Antibody variants against a DNA repair methyltransferase

The target is methylated-DNA--[protein]-cysteine S-methyltransferase.

Target sequence: MKIKIIKKTPFGQMAVIWFISCDSPRICRILLSKPEWDAEDQAFDIYPNLQVTSSEEIDGVATAIKSFLEGENVIFSLENVALEQCSSFQKSVLLAEYQIPRGSISTYQLIARHLGVEKGARAVGNALATNPFPIIIPCHRAIRSDGTIGGFQGGIGMKKALLKKEGIYFDQRGRILSPRFYYEKEICGNV

Starting antibody Fv, numbered sequentially along each chain: VH: QVQLQQWGAGLLKPSETLSLTCAVYGGSLDYSTLSWIRQPPGKGLEWIGEIFDYGPTIYNPSLKSRVTMSVDTSKNQFSLKVSSVTAADTAVYFCARLDLLKLSDYVWGKGTTVTVSS VL: QSVLTQPPSASGTPGQRVSISCSGSSSNIGSNVVWWYQQLPGTAPKLLIFNDKKRPSGVPDRFSGSKSGTSASLAISGLRSEDEADYYCAAKDNSTNAWVFGTGTKVTVL

In silico complex, binder last:
């Protein structure tokens, strides 16, 4: 297992955990800094024998992550993302989340309905809370159906700041302002 | 190299149902966004909708009451149906496949001309 | 019924630079990445630019994309006769969740 550390972002340190498979770099996890626990310390607690190294492909992904956090519009390729490690259900949730564009937001319930899982909002929320690839798969763009923000691996403060950079605001009571939810108006025939 | 082949009836009468199929060769449908786009004679491109390899769809709001898309992963195929066609549905219809693993791999079919006459 | 506005035509002589504008709104270009397509006469569109400015493998570096606010631009430097085609921009629109295309620009090489 290998680590690429991204030291200077507007949201603190990030870590990219990766390995080589069939001569291709595969990202298995992205770690976000938390209050009082930076991403490098988290990584070495989880993976005690990490090699600090990079590749051209991993450097490219790290640069794209930094650009995204600085406010650029970036759609990430999933080429180096080890989605094959996820369960079939989590993979479907992550792909549905990936489709939500910058400036839009959805809810756990709407994503569940989009996937054909009528009472699946909690399961979707859990799948997003354990998303191995935050930022690349923008799990900050999903909230609770009552319009409250929900959790995020980088903390609620980071989630609010990311959404604010994308033009999405919350009122003084923590409710989303004037929402237009992605996946809200689907025609019947979705399966 | 991924290639798309598309087929279906090219001449329809008003009120009939347009039905087109697109087959993907040289790759799987995994990690795909599959689309239909049409181009009326001498006009620009209009997006009809997209379907994901795991089944869900998003349609153009102006067409969604008449449009159904489906995917058959066992045949590596996806399909378009447009009900109650009129002369306004006369166009070249393109299928397209976006590879989420490599966004530069966005491949279009060669198009199927559909004419609605009376 | 959002539409991205492009000039209907643009022209230049071989070797010149031609720019094609694409005007949208805050709900499409202002929020989302822009894609560009080249359509040669009688053929399907081909992806030319994605993520505002990225080129697929095989697309010459004389094609470049840029974006500012709610407008995008495709530039063709070193214009060649083979660049004579229709060019379309596209973006997702957050108000409808639909892809919207530009009106199209016919580039003529004089």
């Amino acid at each position: 297992m290998k680590i690429k550390i991204i030291k200077k972002t507007p949201f603190g340190q990030m870590a990219v955990i990766w390995f080589i498979s069939c001569d291709s770099p595969r990202i298995c996890r992205i770690l976000l800094s938390k209050p009082e626990w930076d991403a490098e310390d988290q990584a070495f607690d989880i993976y005690p024998n990490l090699q600090v190294t990079s590749s051209e492909e991993i450097d490219g992904v790290a640069t794209a992550i930094k650009s995204f956090l600085e406010g650029e519009n970036v759609i990430f390729s999933l080429e180096n993302v080890a989605l094959e490690q996820c369960s079939s259900f989590q993979k479907s949730v992550l792909l549905a989340e990936y489709q939500i564009p910058r400036g839009s937001i959805s809810t756990y319930q709407l994503i569940a309905r989009h996937l054909g899982v009528e009472k699946g909002a909690r399961a979707v929320g859990n799948a997003l809370a354990t998303n191995p690839f935050p930022i690349i798969i923008p799990c900050h763009r999903a909230i609770r159906s009552d319009g409250t923000i929900g959790g995020f691996q980088g903390g609620i403060g980071m989630k609010k700041a990311l959404l604010k950079k994308e033009g999405i605001y919350f009122d003084q009571r923590g409710r989303i302002l004037s929402p237009r939810f992605y996946y809200e108006k689907e025609i019947c025939g979705n399966v | 190299q991924v290639q798309l082949q598309q087929w279906g009836a090219g001449l329809l009468k008003p009120s009939e149902t347009l039905s087109l199929t697109c087959a993907v060769y040289g790759g799987s449908l995994d990690y795909s966004t599959l689309s239909w786009i049409r181009q009326p004679p001498g006009k620009g491109l209009e997006w009809i909708g997209e379907i994901f390899d795991y089944g869900p769809t998003i349609y153009n709001p102006s067409l969604k009451s008449r449009v159904t898309m489906s995917v058959d992963t066992s045949k590596n195929q996806f399909s378009l149906k447009v009900s109650s066609v009129t002369a306004a549905d006369t166009a070249v219809y393109f299928c397209a496949r976006l590879d989420l693993l490599k966004l530069s791999d966005y491949v279009w079919g060669k198009g199927t001309t559909v004419t609605v006459s009376s | 019924q959002s539409v991205l506005t492009q000039p209907p035509s643009a022209s230049g002589t071989p070797g010149q630079r031609v720019s094609i504008s694409c005007s949208g709104s805050s709900s499409n270009i202002g929020s989302n990445v822009v894609w560009w397509y080249q359509q040669l006469p009688g053929t399907a569109p081909k992806l030319l630019i994605f993520n505002d400015k990225k080129r697929p493998s095989g697309v010459p570096d004389r094609f470049s994309g840029s974006k500012s606010g709610t407008s995008a631009s495709l530039a063709i430097s070193g214009l060649r006769s083979e660049d004579e085609a229709d060019y379309y921009c596209a973006a997702k629109d957050n108000s409808t969740n639909a892809w919207v295309f530009g009106t199209g620009t016919k580039v003529t090489v004089l």

All structures and binding effects described here are computed predictions, not measurements.

Carrying heavy-chain P56H and Y59V, the first design is predicted to be a far weaker binder than the starting antibody, our initial baseline. Heavy-chain P56 rests against target H114, while heavy-chain Y59 has no consistent partner. The variant cannot be placed reliably on the target, so its contacts offer no explanation. Both replacements are dropped.

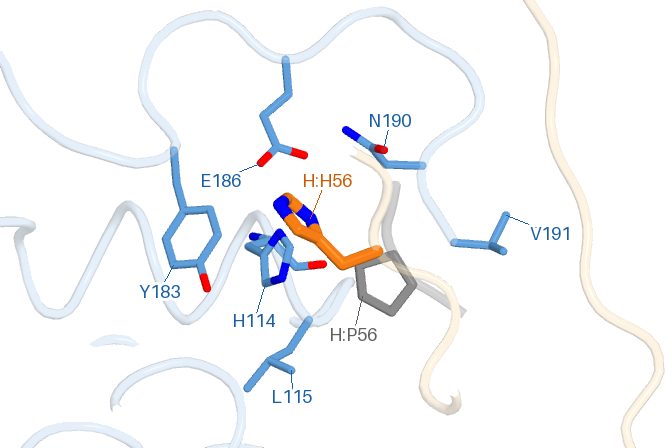
Heavy-chain P56H is overlaid on the baseline pose near target H114, L115 and Y183, with the old side chain gray, the new one orange and target residues blue. In every panel, a dashed line is a polar contact in that particular model; some don't hold up in repeat predictions, and the text doesn't count them.

The binder with heavy-chain Y54W and light-chain V33F and N97F is expected to bind much less avidly than the baseline. In the baseline, heavy-chain Y54 meets target L95 and L115, light-chain V33 meets target N73 and I75, and light-chain N97 meets target Y182. Every replacement adds bulk, so crowding is plausible, but no dependable structure confirms it. The baseline stands.

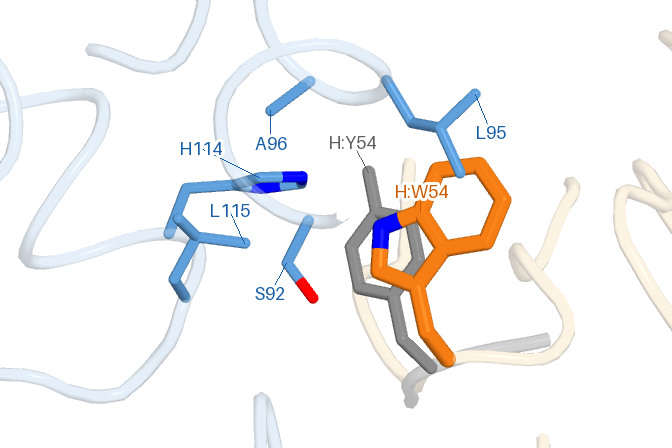
Heavy-chain Y54W is overlaid on the baseline pose beside target L95, H114 and L115.

The heavy-chain L101T mutant looks like a step backward in predicted binding. The leucine lies against target L78 and E79, and its backbone hydrogen-bonds to target S77 and E79. Threonine is shorter, more polar and branched near the backbone, and may fit this loop less well, although the variant's pose is uncertain. Leucine stays.

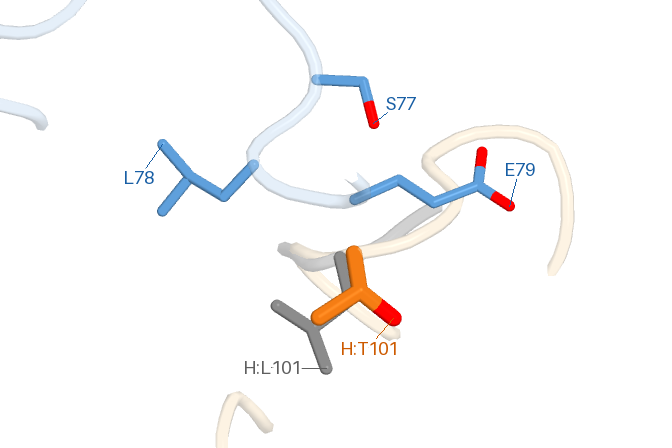
Heavy-chain L101T is shown with target S77, L78 and E79.

Predicted binding with light-chain N32D improves greatly. The asparagine only grazes target N73, P101 and R102, whereas the aspartate settles against P101. Elsewhere, light-chain K53 gains a salt bridge to target E72, the backbone hydrogen bond to target S77 passes from heavy-chain L101 to L103, and light-chain N94 loses its bond to target R102. The aspartate forms no salt bridge itself, so the benefit may come from this wider adjustment. This design becomes the baseline.

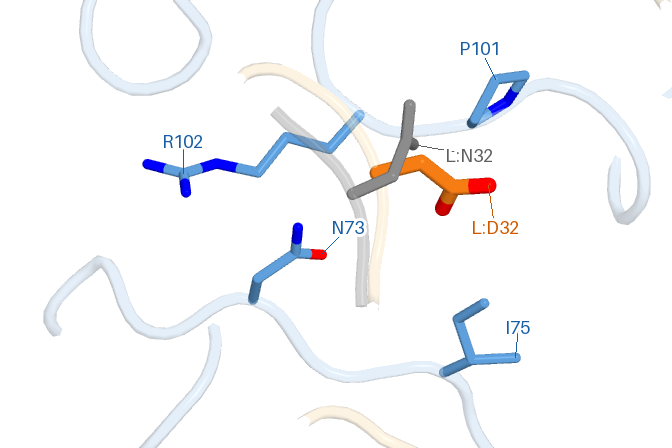
Light-chain N32D is shown with target N73, P101 and R102.

With heavy-chain P56G and light-chain S31I and D32N, the last restoring the asparagine, the binder is predicted to bind far more tightly. Light-chain I31 keeps the serine's backbone hydrogen bond to target N73 and adds packing against target R102 and G103, as a larger nonpolar side chain can. Heavy-chain G56 scarcely reaches target H114, which heavy-chain Y54 now leans on, perhaps because removing the proline makes room. Light-chain N32 returns to glancing contact, and the salt bridge to target E72 disappears. No replacement can be credited alone, and all three enter the baseline.

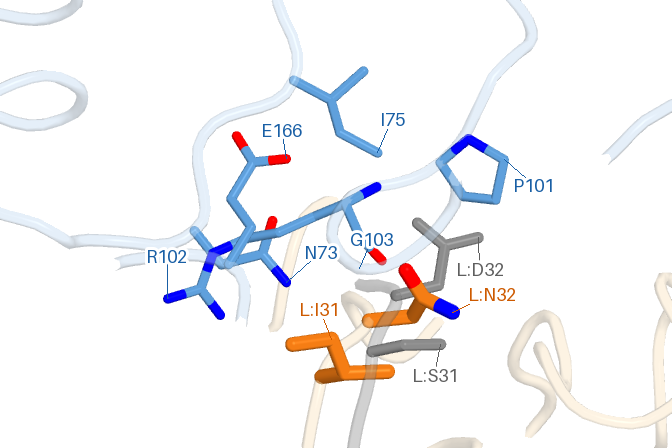
Light-chain S31I and D32N are shown with target N73, P101, R102 and G103.

If heavy-chain Y54F, G55R and L101F are applied, binding is expected to go down. Heavy-chain Y54 nestles among target L95, A96, H114 and L115 and hydrogen-bonds to H114, but the phenylalanine here holds no lasting contact. The new arginine reaches target S92, and heavy-chain F101 preserves the leucine's contacts with target L78 and E79. The loss at position 54 is a likely cause, though heavy-chain Y31 also loses packing. None is kept.

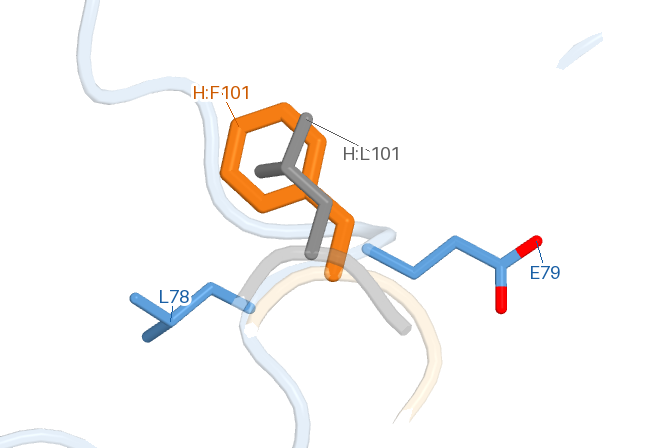
Heavy-chain L101F is shown with target L78 and E79.

Carrying heavy-chain Y54E, the binder is predicted to be much weaker than the baseline. Glutamate still hydrogen-bonds to target H114 and touches target A96 and L115, but it trades target L95 for S92. Keeping the hydrogen bond is therefore not enough. A charged group probably pays heavily for shedding water among these largely nonpolar helical residues, where an aromatic ring sits comfortably. Tyrosine stays.

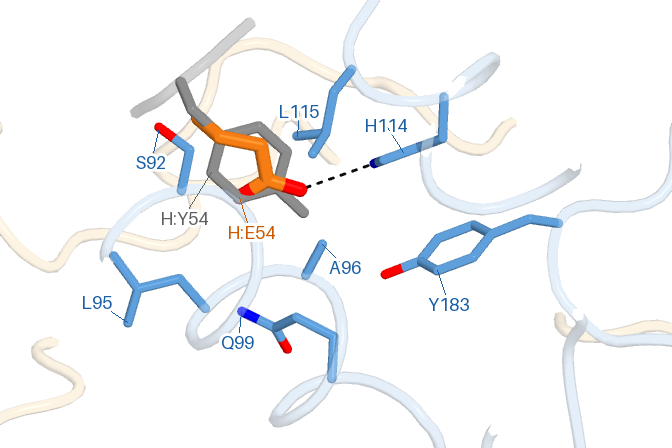
Heavy-chain Y54E is shown with target S92, L95, A96, H114 and L115.

The binder with heavy-chain Y31D is expected to bind far less avidly than the baseline. The tyrosine lies across target L83, K91 and L95. Aspartate forms a salt bridge with K91 and still meets L95, but gives up L83, and heavy-chain L100 loses its backbone hydrogen bond to target L78. A salt bridge competing with water seems a poor exchange for a ring's broad packing, and the replacement is dropped.

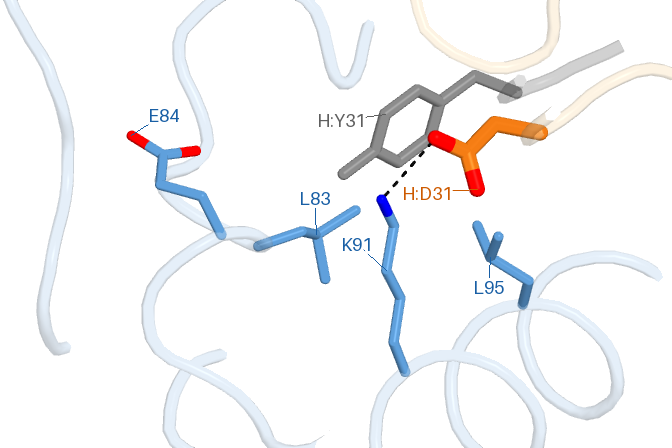
Heavy-chain Y31D is shown with target L83, K91 and L95.

Taken alone, heavy-chain Y54F looks like a setback for predicted binding. This time the ring keeps its packing against target L95, A96, H114 and L115 and even reaches target Y183. Without the hydroxyl, however, the hydrogen bond to H114 is gone. Read alongside the larger penalty for glutamate, this suggests that the site benefits from both the ring and its polar tip. The baseline is unchanged.

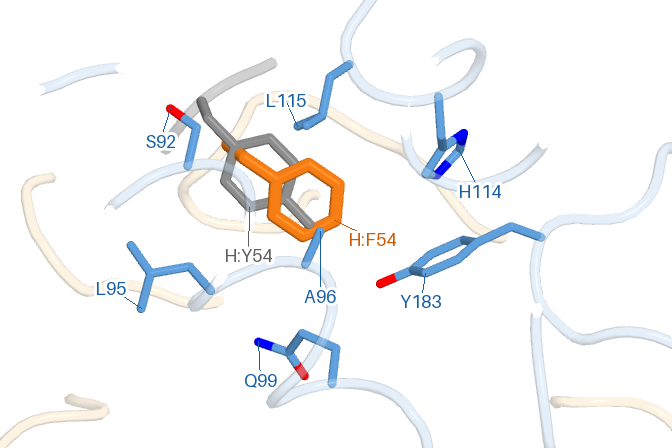
Heavy-chain Y54F is shown with target L95, H114, L115 and Y183.

Computed binding with heavy-chain G56Y worsens sharply. Where glycine only brushes target H114, tyrosine presses against target H114 and Y183. Meanwhile heavy-chain F52 loses target H114, and heavy-chain Y54 loses target L95 and A96. The new ring seems to win its contacts by displacing more useful neighbors, so glycine stays.

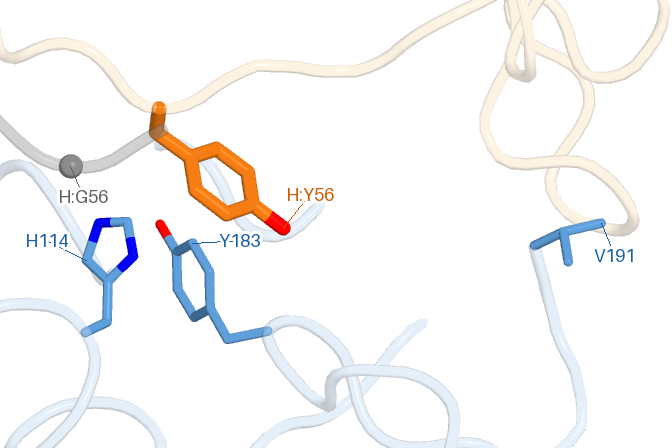
Heavy-chain G56Y is shown with target H114, Y183 and V191.

With heavy-chain Y54M and L100T, the binder is predicted to bind far less tightly. Methionine lacks the ring and hydroxyl that the tyrosine uses around target L95 and H114. Threonine replaces a leucine that leans on target Y98 and pairs its backbone with target L78. Either loss could matter, but there is no trustworthy pose to inspect. Both replacements are discarded.

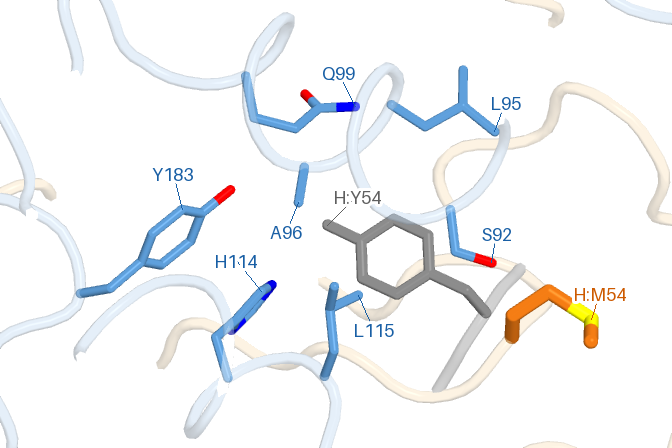
Heavy-chain Y54M is overlaid on the baseline pose near target L95, A96, H114 and L115.

If heavy-chain Y31G, G55L and T57L are applied, binding is expected to fall steeply. In the baseline, heavy-chain G55 has no regular partner and heavy-chain T57 only skims target H114 and N190. Stripping the tyrosine away from target L83, K91 and L95 is the most obvious suspect, given the result for Y31D. The variant has no reliable pose to test that idea, and the baseline stands.

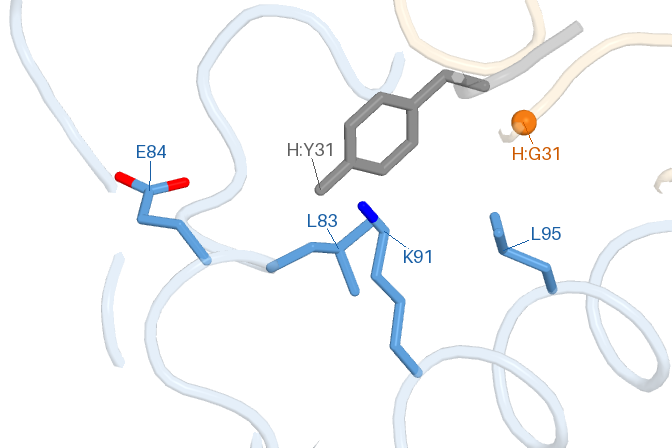
Heavy-chain Y31G is shown with target L83, K91 and L95.

Carrying heavy-chain L103T, the binder is predicted to be weaker than the baseline. Leucine sits against target I75 and S77, while threonine hardly reaches them or target Y98. Light-chain N51 also exchanges its hydrogen bond to the backbone of target I75 for simple packing. This loop seems to favor leucine's longer nonpolar side chain, which is retained.

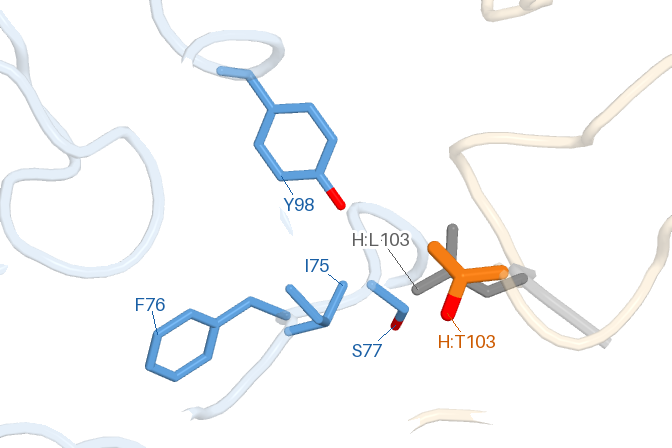
Heavy-chain L103T is shown with target I75, S77 and Y98.

The binder with heavy-chain T57L and light-chain N97H is expected to bind more avidly than the baseline. Unlike the loosely engaged threonine, heavy-chain L57 lies against target G189 and forms a backbone-to-backbone hydrogen bond with it. Light-chain H97 keeps the asparagine's contact with target Y182 and extends to target I187, while heavy-chain Y54 gains a hydrogen bond to target Y183. Together the replacements appear to secure the target's C-terminal loop, though their separate contributions are unknown. Both join the baseline.

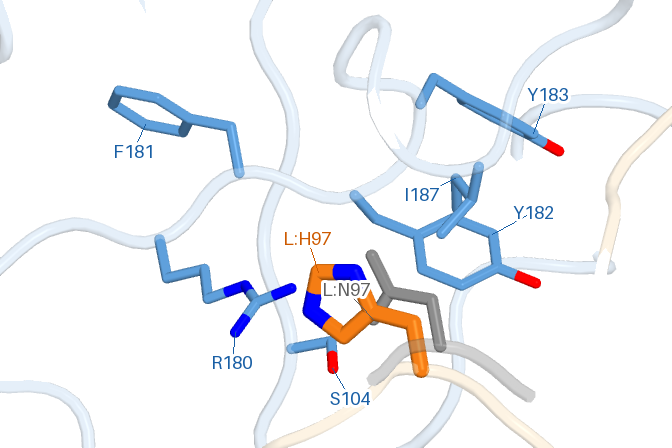
Light-chain N97H is shown with target R180, Y182, Y183 and I187.

The heavy-chain Y59E mutant looks like a wash in predicted binding. In this baseline, the tyrosine pairs its backbone with target I187 and rests on target C188 and G189, whereas glutamate has no persistent contact. Gains elsewhere, including a backbone hydrogen bond from light-chain T96 to target R180, may compensate, or the lost contacts may be worth little. The baseline keeps tyrosine.

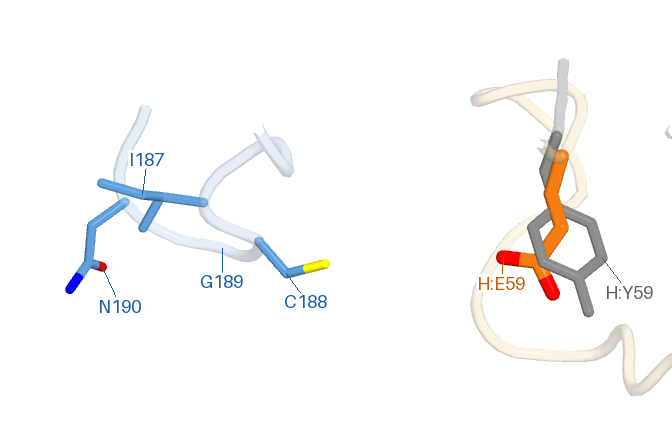
Heavy-chain Y59E is shown with target I187, C188 and G189.

Predicted binding with heavy-chain Y31W and light-chain V33K and T96N worsens greatly. Tryptophan enlarges a side chain that already fits against target L83 and hydrogen-bonds to target K91. Lysine brings length and charge to the valine's site beside target N73 and I75. Light-chain T96 only grazes target R180 and I187, making the other two replacements likelier causes, but the variant cannot be positioned with confidence. None is kept.

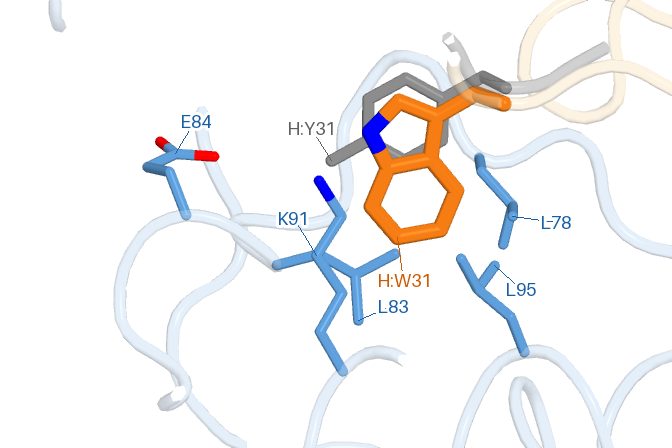
Heavy-chain Y31W is overlaid on the baseline pose near target L83, K91 and L95.

With heavy-chain T33L, Y59F and L103R, the binder is predicted to bind much less tightly. Heavy-chain L33 cannot make the threonine's hydrogen bond to target Q99. The phenylalanine keeps the backbone bond to target I187 but loses target C188 and G189. Arginine preserves contact with target I75 and S77 and adds a hydrogen bond to target Y98, yet places a charge beside nonpolar I75. That charge and the lost contacts could each contribute, and the baseline stands.

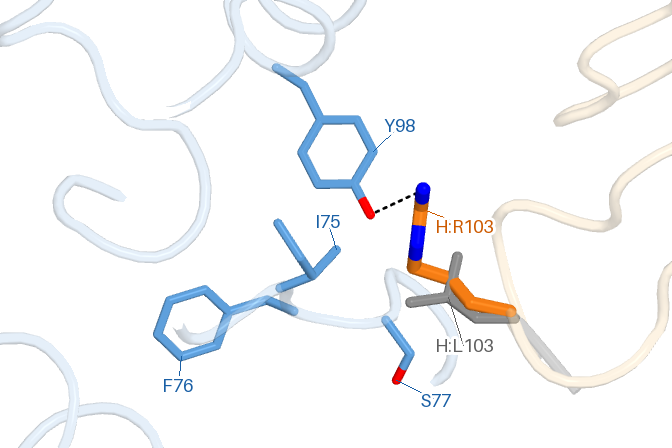
Heavy-chain L103R is shown with target I75, S77 and Y98.

The best design overall carries heavy-chain P56G and T57L with light-chain S31I and N97H. It is predicted to bind far better than the starting antibody, and its interface is modelled with confidence.

Final sequence: VH: QVQLQQWGAGLLKPSETLSLTCAVYGGSLDYSTLSWIRQPPGKGLEWIGEIFDYGGLIYNPSLKSRVTMSVDTSKNQFSLKVSSVTAADTAVYFCARLDLLKLSDYVWGKGTTVTVSS VL: QSVLTQPPSASGTPGQRVSISCSGSSSNIGINVVWWYQQLPGTAPKLLIFNDKKRPSGVPDRFSGSKSGTSASLAISGLRSEDEADYYCAAKDNSTHAWVFGTGTKVTVL

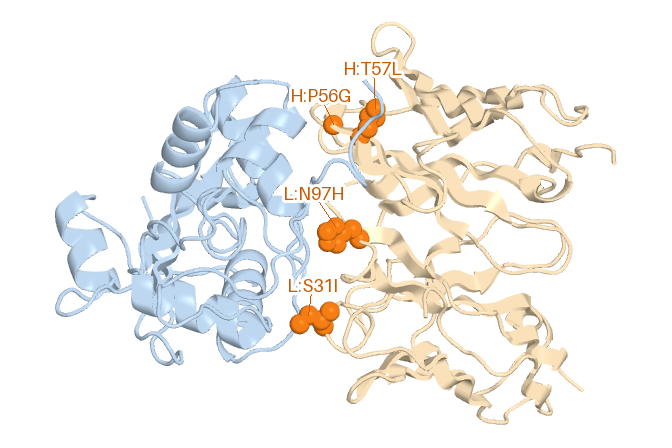
The whole final complex is shown with the target pale blue, the binder pale orange and side chains that differ from the start as orange spheres.

Against the target's helices, the predictions favor tyrosine at heavy-chain 31, facing target L83 and K91, and at heavy-chain 54, among target L95, A96, H114 and L115. Each offers broad packing together with hydrogen bonding. Nearby, they favor a small residue such as glycine at heavy-chain 56. Along the target loop from I75 to E79, they favor leucines at heavy-chain 101 and 103, supported by backbone hydrogen bonds from heavy-chain L100 and L101.

On the evidence of combined replacements, the predictions also favor light-chain isoleucine at 31 beside target R102 and G103, and heavy-chain leucine at 57 with light-chain histidine at 97 against the target's C-terminal loop. Aspartate at light-chain 32 is favored in the starting antibody but is untested alongside these, and heavy-chain 59 tolerates glutamate. The predictions argue against acidic residues at heavy-chain 31 and 54, removing the hydroxyl at 54, a bulky ring at 56, and shortening the leucines at 101 and 103 to threonine. Above all, they favor preserving well-fitted packing over trading it for an added salt bridge or a neighbor's extra contact.